The target is ferritin from an unclassified Candidatus Omnitrophota bacterium.

Target sequence: MLSKKIEKALNVQITSENSSAHYYLAMASWCDVNGLPGAARFLYSHAEQERTHMTKLFHYINGTGGHAVVNSFKAPPAIFKSIEQIFKLVYENEKEITGQINDLVDLCLSEKDHSTFNFLQWYVAEQHEEEKLFRDVLDLIKRTGTDGRGLYFIDKEIGSLSSKVATA

Starting nanobody, numbered sequentially along the chain: EVQLVESGGGLVQTGGSLRLSCTASGSSIVLLDIGWYRQVPGTQYELVAGITLLDDIKYEDSVKGRFTISRDNAKNTLYLQMNSLKPEDTGMYYCAGIRMGYLPKSWGQGTQVTVSS

Co-folded model of the target and the binder:
Amino acid sequence: MLSKKIEKALNVQITSENSSAHYYLAMASWCDVNGLPGAARFLYSHAEQERTHMTKLFHYINGTGGHAVVNSFKAPPAIFKSIEQIFKLVYENEKEITGQINDLVDLCLSEKDHSTFNFLQWYVAEQHEEEKLFRDVLDLIKRTGTDGRGLYFIDKEIGSLSSKVATA
Amino acid sequence: EVQLVESGGGLVQTGGSLRLSCTASGSSIVLLDIGWYRQVPGTQYELVAGITLLDDIKYEDSVKGRFTISRDNAKNTLYLQMNSLKPEDTGMYYCAGIRMGYLPKSWGQGTQVTVSS
Repeated sequence: MLSKKIEKALNVQITSENSSAHYYLAMASWCDVNGLPGAARFLYSHAEQERTHMTKLFHYINGTGGHAVVNSFKAPPAIFKSIEQIFKLVYENEKEITGQINDLVDLCLSEKDHSTFNFLQWYVAEQHEEEKLFRDVLDLIKRTGTDGRGLYFIDKEIGSLSSKVATA
Repeated sequence: EVQLVESGGGLVQTGGSLRLSCTASGSSIVLLDIGWYRQVPGTQYELVAGITLLDDIKYEDSVKGRFTISRDNAKNTLYLQMNSLKPEDTGMYYCAGIRMGYLPKSWGQGTQVTVSS
């Protein structure tokens, strides 16, 4: 049975994951209509992954004697300034999500909630891979540059990352 | 669970200057749509100046050219430099923001600015 403190913290995490999904979808849409089909494909796929992260939390809370709650969201921007700005925001957001997950783990340990601690280890591992992925993408963008042929190359490279997604 | 703490308010004479600070915790300020709001006596809240996570800046017409909003990302702090202050600028000033669409908006406790003639 979830403590009220942990239930509240997990519900805050649902909001964080769902917000991320909405922002990544908006970013994908902008890329799609601005000649960046590789980045668009990658971000559409990642937005869906974030939705599954949110749903996984949702089911855990409801299956553990809590009540998962859906909160209101402000619409993301429809227009972005560049692919570089997009991926800077994504990387910064993923680093904060890592911190949020780590704080939840610490809370579970202090509350002796080993079941929730164990559940969260999936997220701990996922965040490790997310930070590496987006750090590598941002490094690619910085190393290549975003004008002319550089932008074309970056878009193709990012698009090829989405072909790895599969069912793993 | 963004927390916002304002400081820098006070009493100042007409034509004077004040610098308001808003320190954020619980989130990096670069992920916030954040700004300054004021409530003058007998009125509703009005946006004074704001900055989005995309670095778009907006000023209310009455303060444009006199007030400057800025961020120091390393200090996780939002600033409002208020120059050429007028008695009509008197009010409670609030820092408020949203992390990537999170609702409800987070509000600070407010800091009083009083401009004497």

Every structure and outcome here is computed, and nothing was measured in a lab.

The binder's Tyr102, in CDR3, rests against target Thr15 and Ser16. Is swapping tyrosine 102 to arginine likely to reinforce the interaction? No, it is predicted to undermine it badly. The variant has no reliable placement on the target, perhaps because this starting design needs the ring's packing.

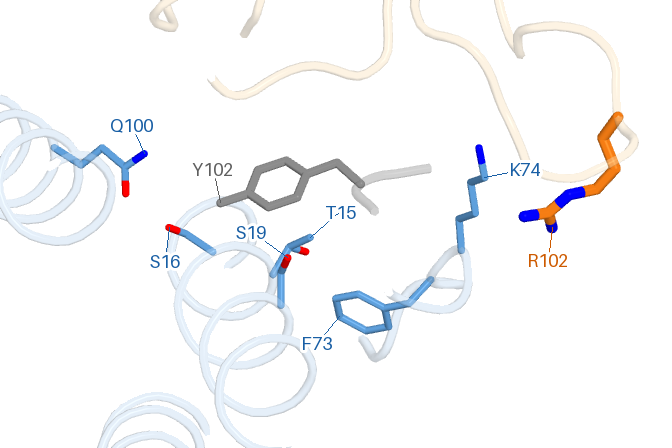
Tyrosine 102 to arginine, overlaid on the starting pose near target Thr15 and Ser16, with the old side chain gray, the new one orange and target residues blue. Throughout, dashed lines are the polar contacts of just the one model drawn; the discussion ignores those that don't recur across predictions.

In CDR2, Leu54 lies against target Pro77 and Phe80, and its backbone hydrogen-bonds to Lys81 and Gln85. True or false: swapping leucine 54 to threonine would outperform the parent, the best design so far. False, they tie in predicted binding, so the parent stays. Threonine loses the Lys81 bond but keeps the other contacts and adds packing with Gln85, apparently an even trade.

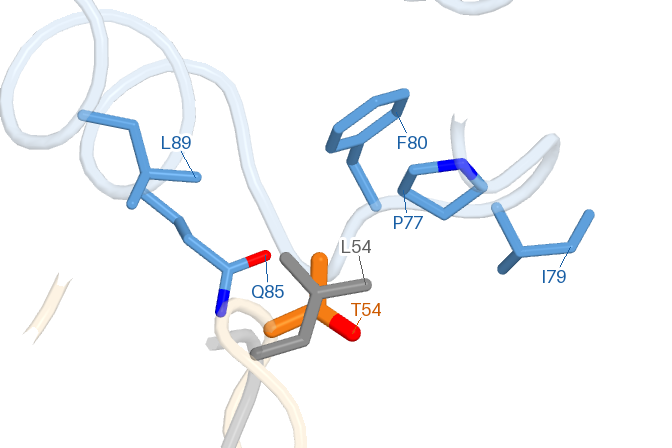
Leucine 54 to threonine, beside target Pro77, Phe80 and Gln85.

Asp56, also in CDR2, forms a salt bridge with target Lys81. Does aspartate 56 to glutamine weaken or strengthen binding? It sharply weakens predicted binding. Glutamine finds no lasting partner, and other contacts with target Thr15, Ser19 and Tyr23 disappear. A neutral amide is probably a poor substitute for a negative charge opposite lysine.

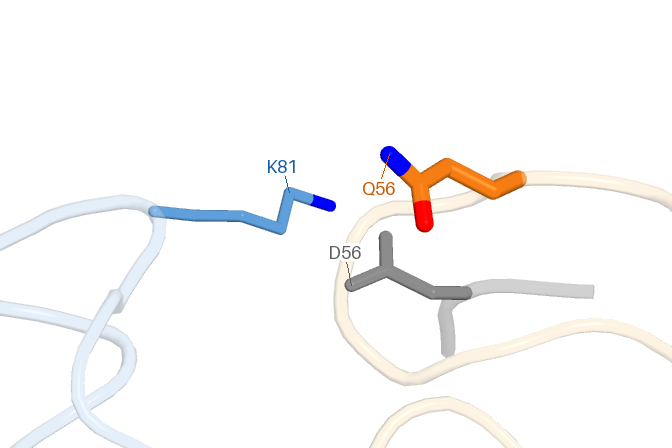
Aspartate 56 to glutamine, with target Lys81.

CDR3's Leu103 leans on target Phe73. Would you expect leucine 103 to threonine to help the binder engage? No, it is predicted to hinder engagement severely, leaving the binding position uncertain. A shorter, more polar side chain likely covers the phenylalanine less well.

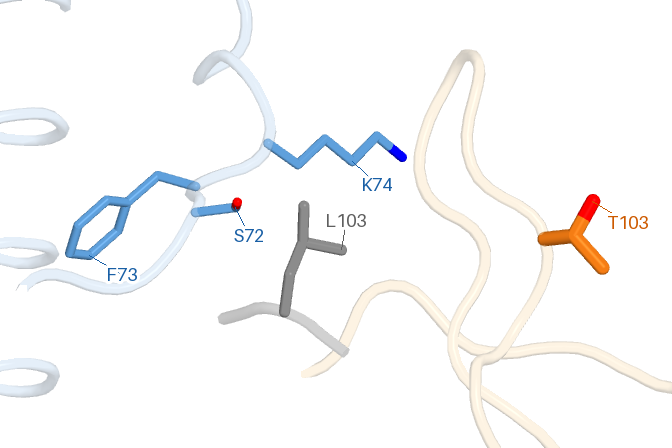
Leucine 103 to threonine, overlaid on the parent's pose beside target Ser72, Phe73 and Lys74.

Leu54 still touches target Pro77, Phe80, Lys81 and Gln85. Does leucine 54 to arginine raise binding? It doesn't; predicted binding falls steeply, and no dependable complex emerges. A long, positive side chain may fit poorly against nonpolar residues so close to Lys81.

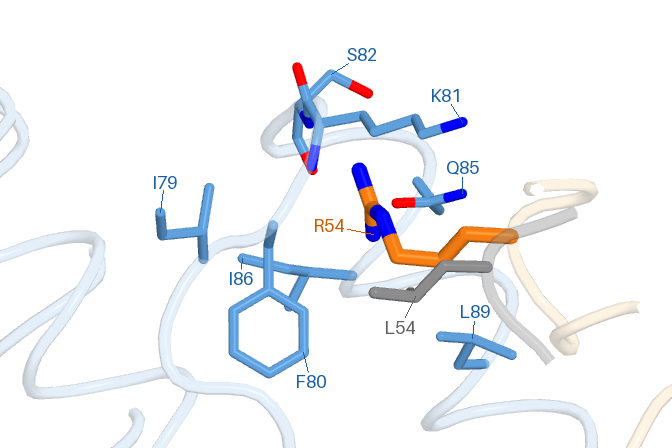
Leucine 54 to arginine, overlaid on the parent's pose near target Phe80, Lys81 and Gln85.

What does pairing leucine 54 to threonine with tyrosine 102 to arginine do to the interaction, given that the old residues meet target Pro77 and Phe80, and Thr15 and Ser16, respectively? It loosens the predicted interaction greatly, and the pose becomes unreliable. Arginine is the likelier cause, since alone it was damaging while threonine was neutral.

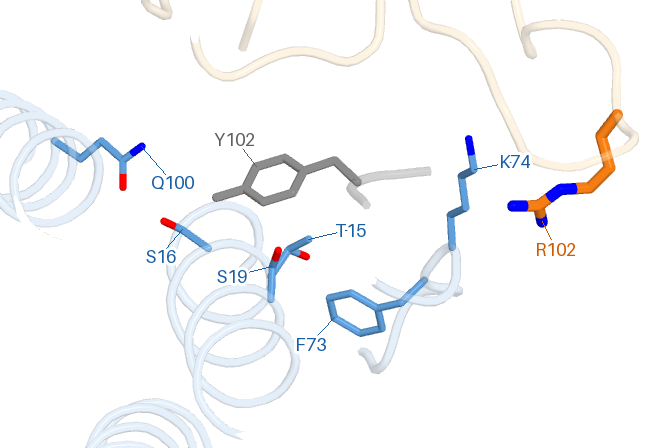
Tyrosine 102 to arginine from the paired swap, overlaid on the parent's pose near target Thr15 and Ser16.

Pro104, in CDR3, has no lasting contact with the target. Is proline 104 to aspartate likely to reinforce the interaction? Yes, it is predicted to, and this variant becomes the parent. Aspartate makes no steady contact either, and the same contacts with target Thr15, Ser19 and Tyr23 vanish as in the Asp56 round. The contacts don't explain the gain, though removing proline's rigid ring may let the loop settle differently.

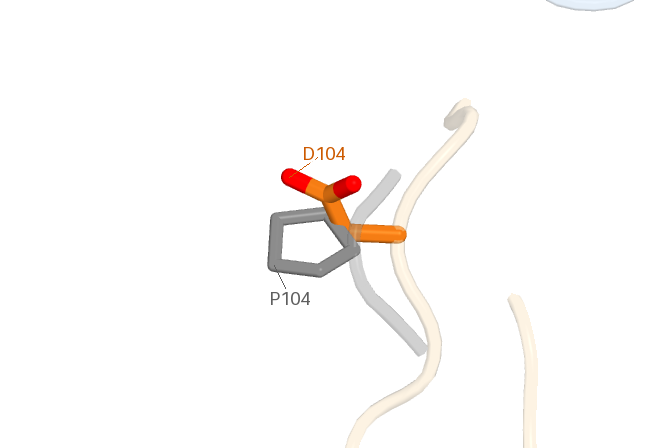
Proline 104 to aspartate, with the old binder overlaid on the new pose and no target residue close enough to draw.

In this parent, CDR1's Ser27 hydrogen-bonds to target Glu96, while Leu54 nestles against Pro77, Phe80 and Gln85. True or false: serine 27 to lysine with leucine 54 to phenylalanine would outperform the parent. False, the pair is predicted to bind far worse, with no trustworthy placement. The ring may crowd position 54, but the two effects can't be separated.

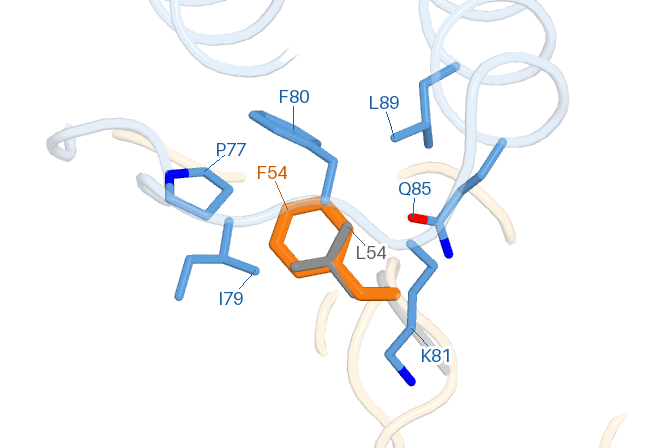
Leucine 54 to phenylalanine, overlaid on the parent's pose near target Pro77, Phe80 and Gln85.

CDR3's Gly101 makes a backbone-to-backbone hydrogen bond with target Lys74, and Leu54 sits as before. Does leucine 54 to arginine with glycine 101 to glutamine weaken or strengthen binding? It weakens predicted binding drastically, and the binder's position is left in doubt. Arginine 54 was already damaging alone, so this round says little about glutamine.

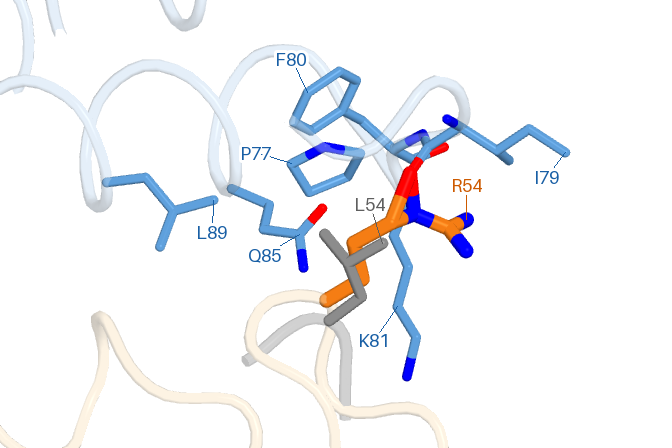
Leucine 54 to arginine, near target Pro77, Phe80, Lys81 and Gln85.

CDR1's Leu31 lies across target Leu89, Glu92, Asn93 and Glu96, while Leu54 covers the Phe80 patch. Would you expect leucine 31 to phenylalanine with leucine 54 to valine to help? No, the pair is predicted to hinder engagement heavily, and no convincing complex forms. Phenylalanine may be too bulky against the helix, or valine may suit its patch poorly; neither is isolated.

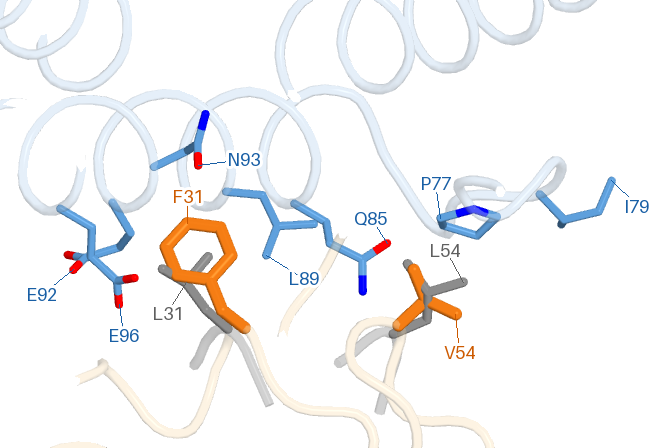
Leucine 31 to phenylalanine and leucine 54 to valine, with target Pro77, Gln85, Leu89, Glu92, Asn93 and Glu96.

Ser27 still hydrogen-bonds to target Glu96. Does serine 27 to tyrosine raise binding? It doesn't; predicted binding is flat, and serine stays. Tyrosine rests against Glu96 instead, and the binder's Asp55 gains a backbone bond to target Lys81. Meanwhile its Ser28 loses a hydrogen bond to Glu92 and its Arg99 loses a salt bridge to Glu96, so the changes seem to cancel.

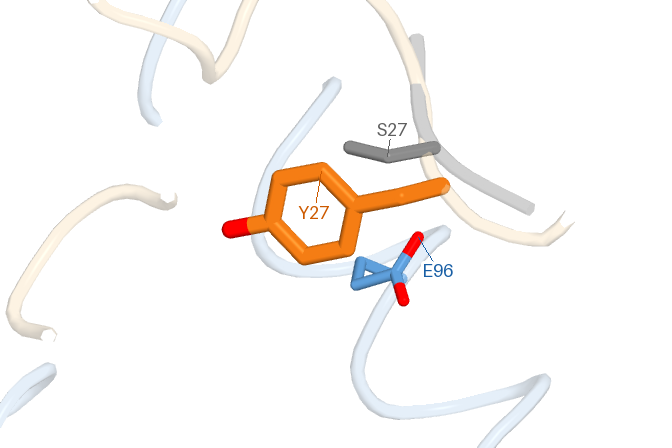
Serine 27 to tyrosine, beside target Glu96.

With Asp104 in place, Leu54 contacts target Pro77, Phe80, Lys81 and Gln85. What does leucine 54 to threonine do to the interaction here? It tightens the predicted interaction, and the variant becomes the parent. Threonine keeps the packing and the backbone bond to Gln85, though not the one to Lys81. The binder's neighboring Asp55 gains a hydrogen bond to Gln85, which may explain why a once neutral swap now helps.

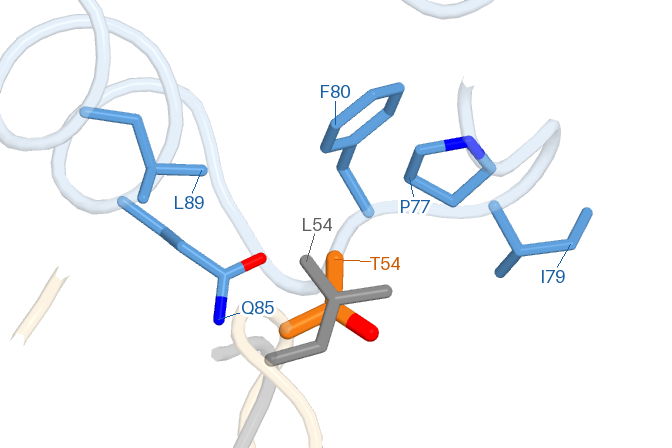
Leucine 54 to threonine, with target Pro77, Phe80, Gln85 and Leu89.

Gly101's backbone now bonds to both target Tyr23 and Lys74. Is glycine 101 to aspartate likely to reinforce the interaction? No, it is predicted to undermine it. Aspartate touches and hydrogen-bonds to target Ser16, but both original bonds go, as does the packing of the binder's Leu31 with Leu89 and Leu103 with Lys74. New contacts from its Ile98 and Arg99 don't compensate. A side chain here probably displaces the loop.

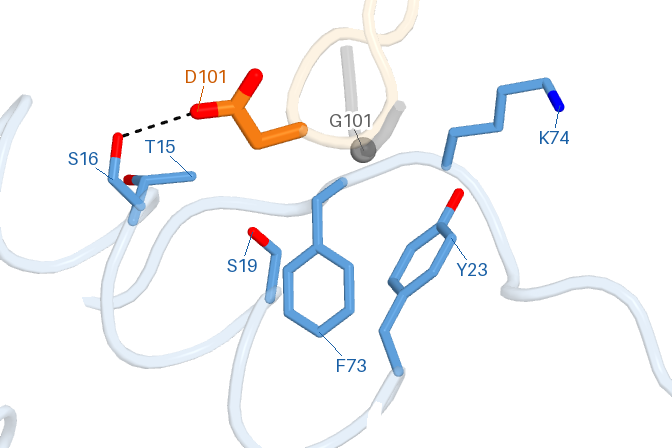
Glycine 101 to aspartate, among target Ser16, Tyr23 and Lys74.

CDR3's Met100 touches target Tyr23 and Asn93. True or false: methionine 100 to valine would outperform the parent. False, it falls far behind in predicted binding. Valine keeps Tyr23 but loses Asn93. Although the binder's Leu53 picks up Tyr23, its Gly101 loses the bond to that residue and its Leu31 slips off Leu89. Methionine's length and flexibility seem needed to span the site.

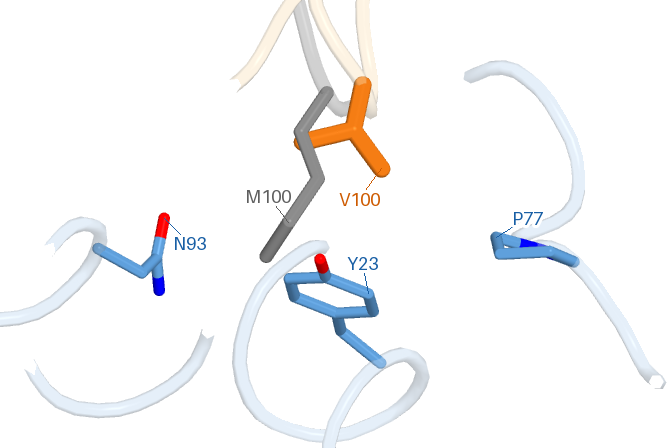
Methionine 100 to valine, with target Tyr23, Pro77 and Asn93.

CDR2's Leu53 rests on target Leu89, and Tyr102 now only grazes target Lys74 and Gln100. Does leucine 53 to phenylalanine with tyrosine 102 to arginine weaken or strengthen binding? It strengthens predicted binding, and both swaps are carried forward. Phenylalanine reaches Tyr23 and Pro77 as well as Leu89, while arginine merely brushes Lys74. The binder's Asp33 loses its salt bridge to Lys74, and its Thr54 leaves Pro77. The ring plausibly fills a hydrophobic patch, and arginine may be tolerated now that tyrosine has little packing to lose, but neither swap is tested alone in this parent.

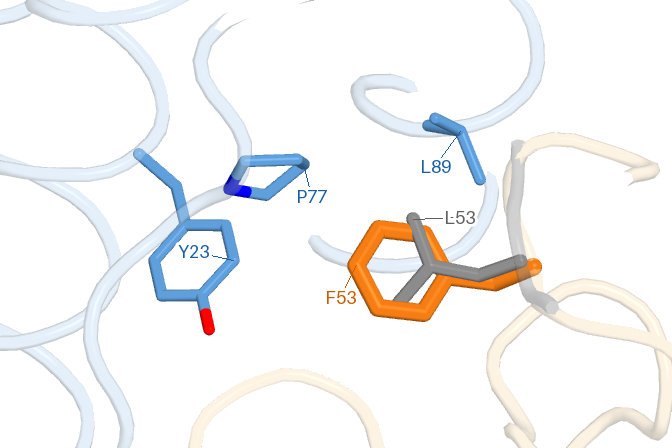
Leucine 53 to phenylalanine, among target Tyr23, Pro77 and Leu89.

Gly101 retains its backbone bonds to target Tyr23 and Lys74. Would you expect glycine 101 to leucine to help? No, it is predicted to hinder engagement greatly. Leucine touches target Ser19, Tyr23 and Pro76 and keeps the Lys74 bond, but the Tyr23 bond goes, and the binder's Leu31 loses Leu89. As with aspartate, added bulk seems to disturb a close backbone fit.

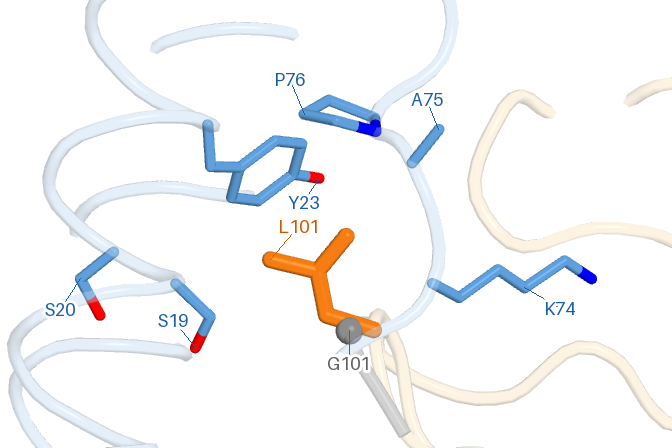
Glycine 101 to leucine, near target Ser19, Tyr23, Lys74 and Pro76.

Thr54 now sits against target Phe80 and Gln85, with backbone bonds to Lys81 and Gln85. Does threonine 54 to leucine raise binding? It doesn't; predicted binding is level, so threonine stays. Leucine trades packing with Gln85 for Pro77 and keeps both bonds, while the binder's Asp55 gains a backbone bond to Lys81. Either residue seems to fill the site adequately.

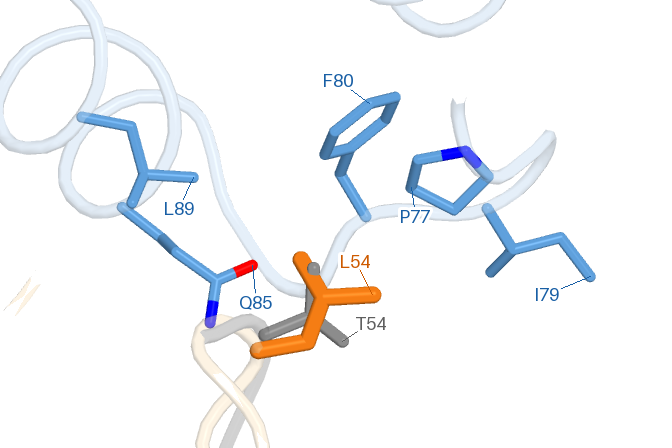
Threonine 54 to leucine, beside target Pro77, Phe80 and Gln85.

Starting from those same Thr54 contacts, what does threonine 54 to serine do to the interaction? It loosens the predicted interaction considerably. Only the backbone bond to target Gln85 survives. Serine lacks threonine's methyl group, which suggests that this position needs some nonpolar bulk against Phe80.

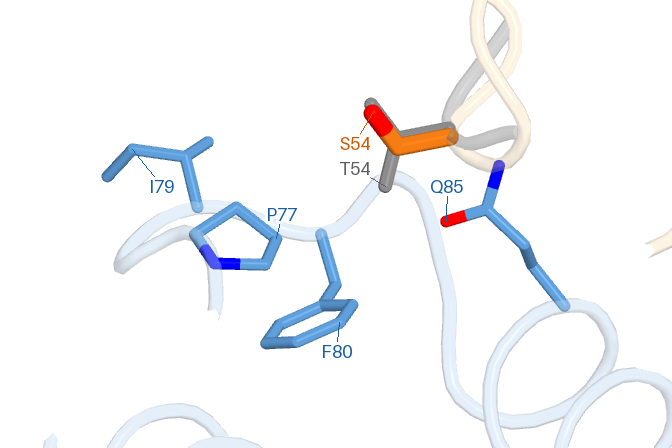
Threonine 54 to serine, with target Pro77, Phe80 and Gln85.

The best design overall carries leucine 53 to phenylalanine, leucine 54 to threonine, tyrosine 102 to arginine and proline 104 to aspartate. It is predicted to bind far better than the start, with a confidently modelled interface.

Final sequence: EVQLVESGGGLVQTGGSLRLSCTASGSSIVLLDIGWYRQVPGTQYELVAGITFTDDIKYEDSVKGRFTISRDNAKNTLYLQMNSLKPEDTGMYYCAGIRMGRLDKSWGQGTQVTVSS

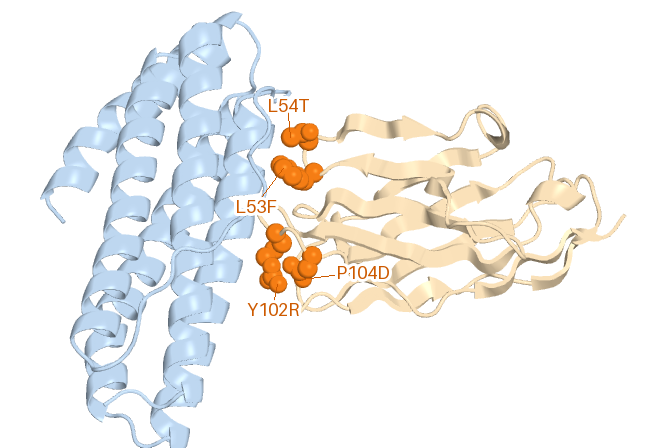
The final complex, with the target pale blue, the binder pale orange and side chains that differ from the start as orange spheres.

For this ferritin, the predictions favor well-fitted hydrophobic contacts bordered by polar ones. The binder's Phe53 covers target Tyr23, Pro77 and Leu89, its long Met100 spans Tyr23 and Asn93, and its Leu103 lies along Ser72, Phe73 and Lys74. Position 54 suits threonine or leucine against target Phe80, and position 101 suits glycine, whose backbone bonds to Tyr23 and Lys74.

Around these, the predictions favor a negative charge at binder position 56, facing target Lys81. The binder's Asp55 bonds to Gln85, while its Ser27, Ser28, Val30, Leu31 and Arg99 together hold the helix bearing Glu92, Asn93 and Glu96. Position 27 also accepts tyrosine. Aspartate is preferred to proline at 104 despite making no steady contact, and arginine at 102 is tolerated only in the later design that also has Phe53.

The predictions argue against shortening the binder's Met100 or Leu103, neutralizing its Asp56, adding a side chain at 101, or placing arginine or serine at 54.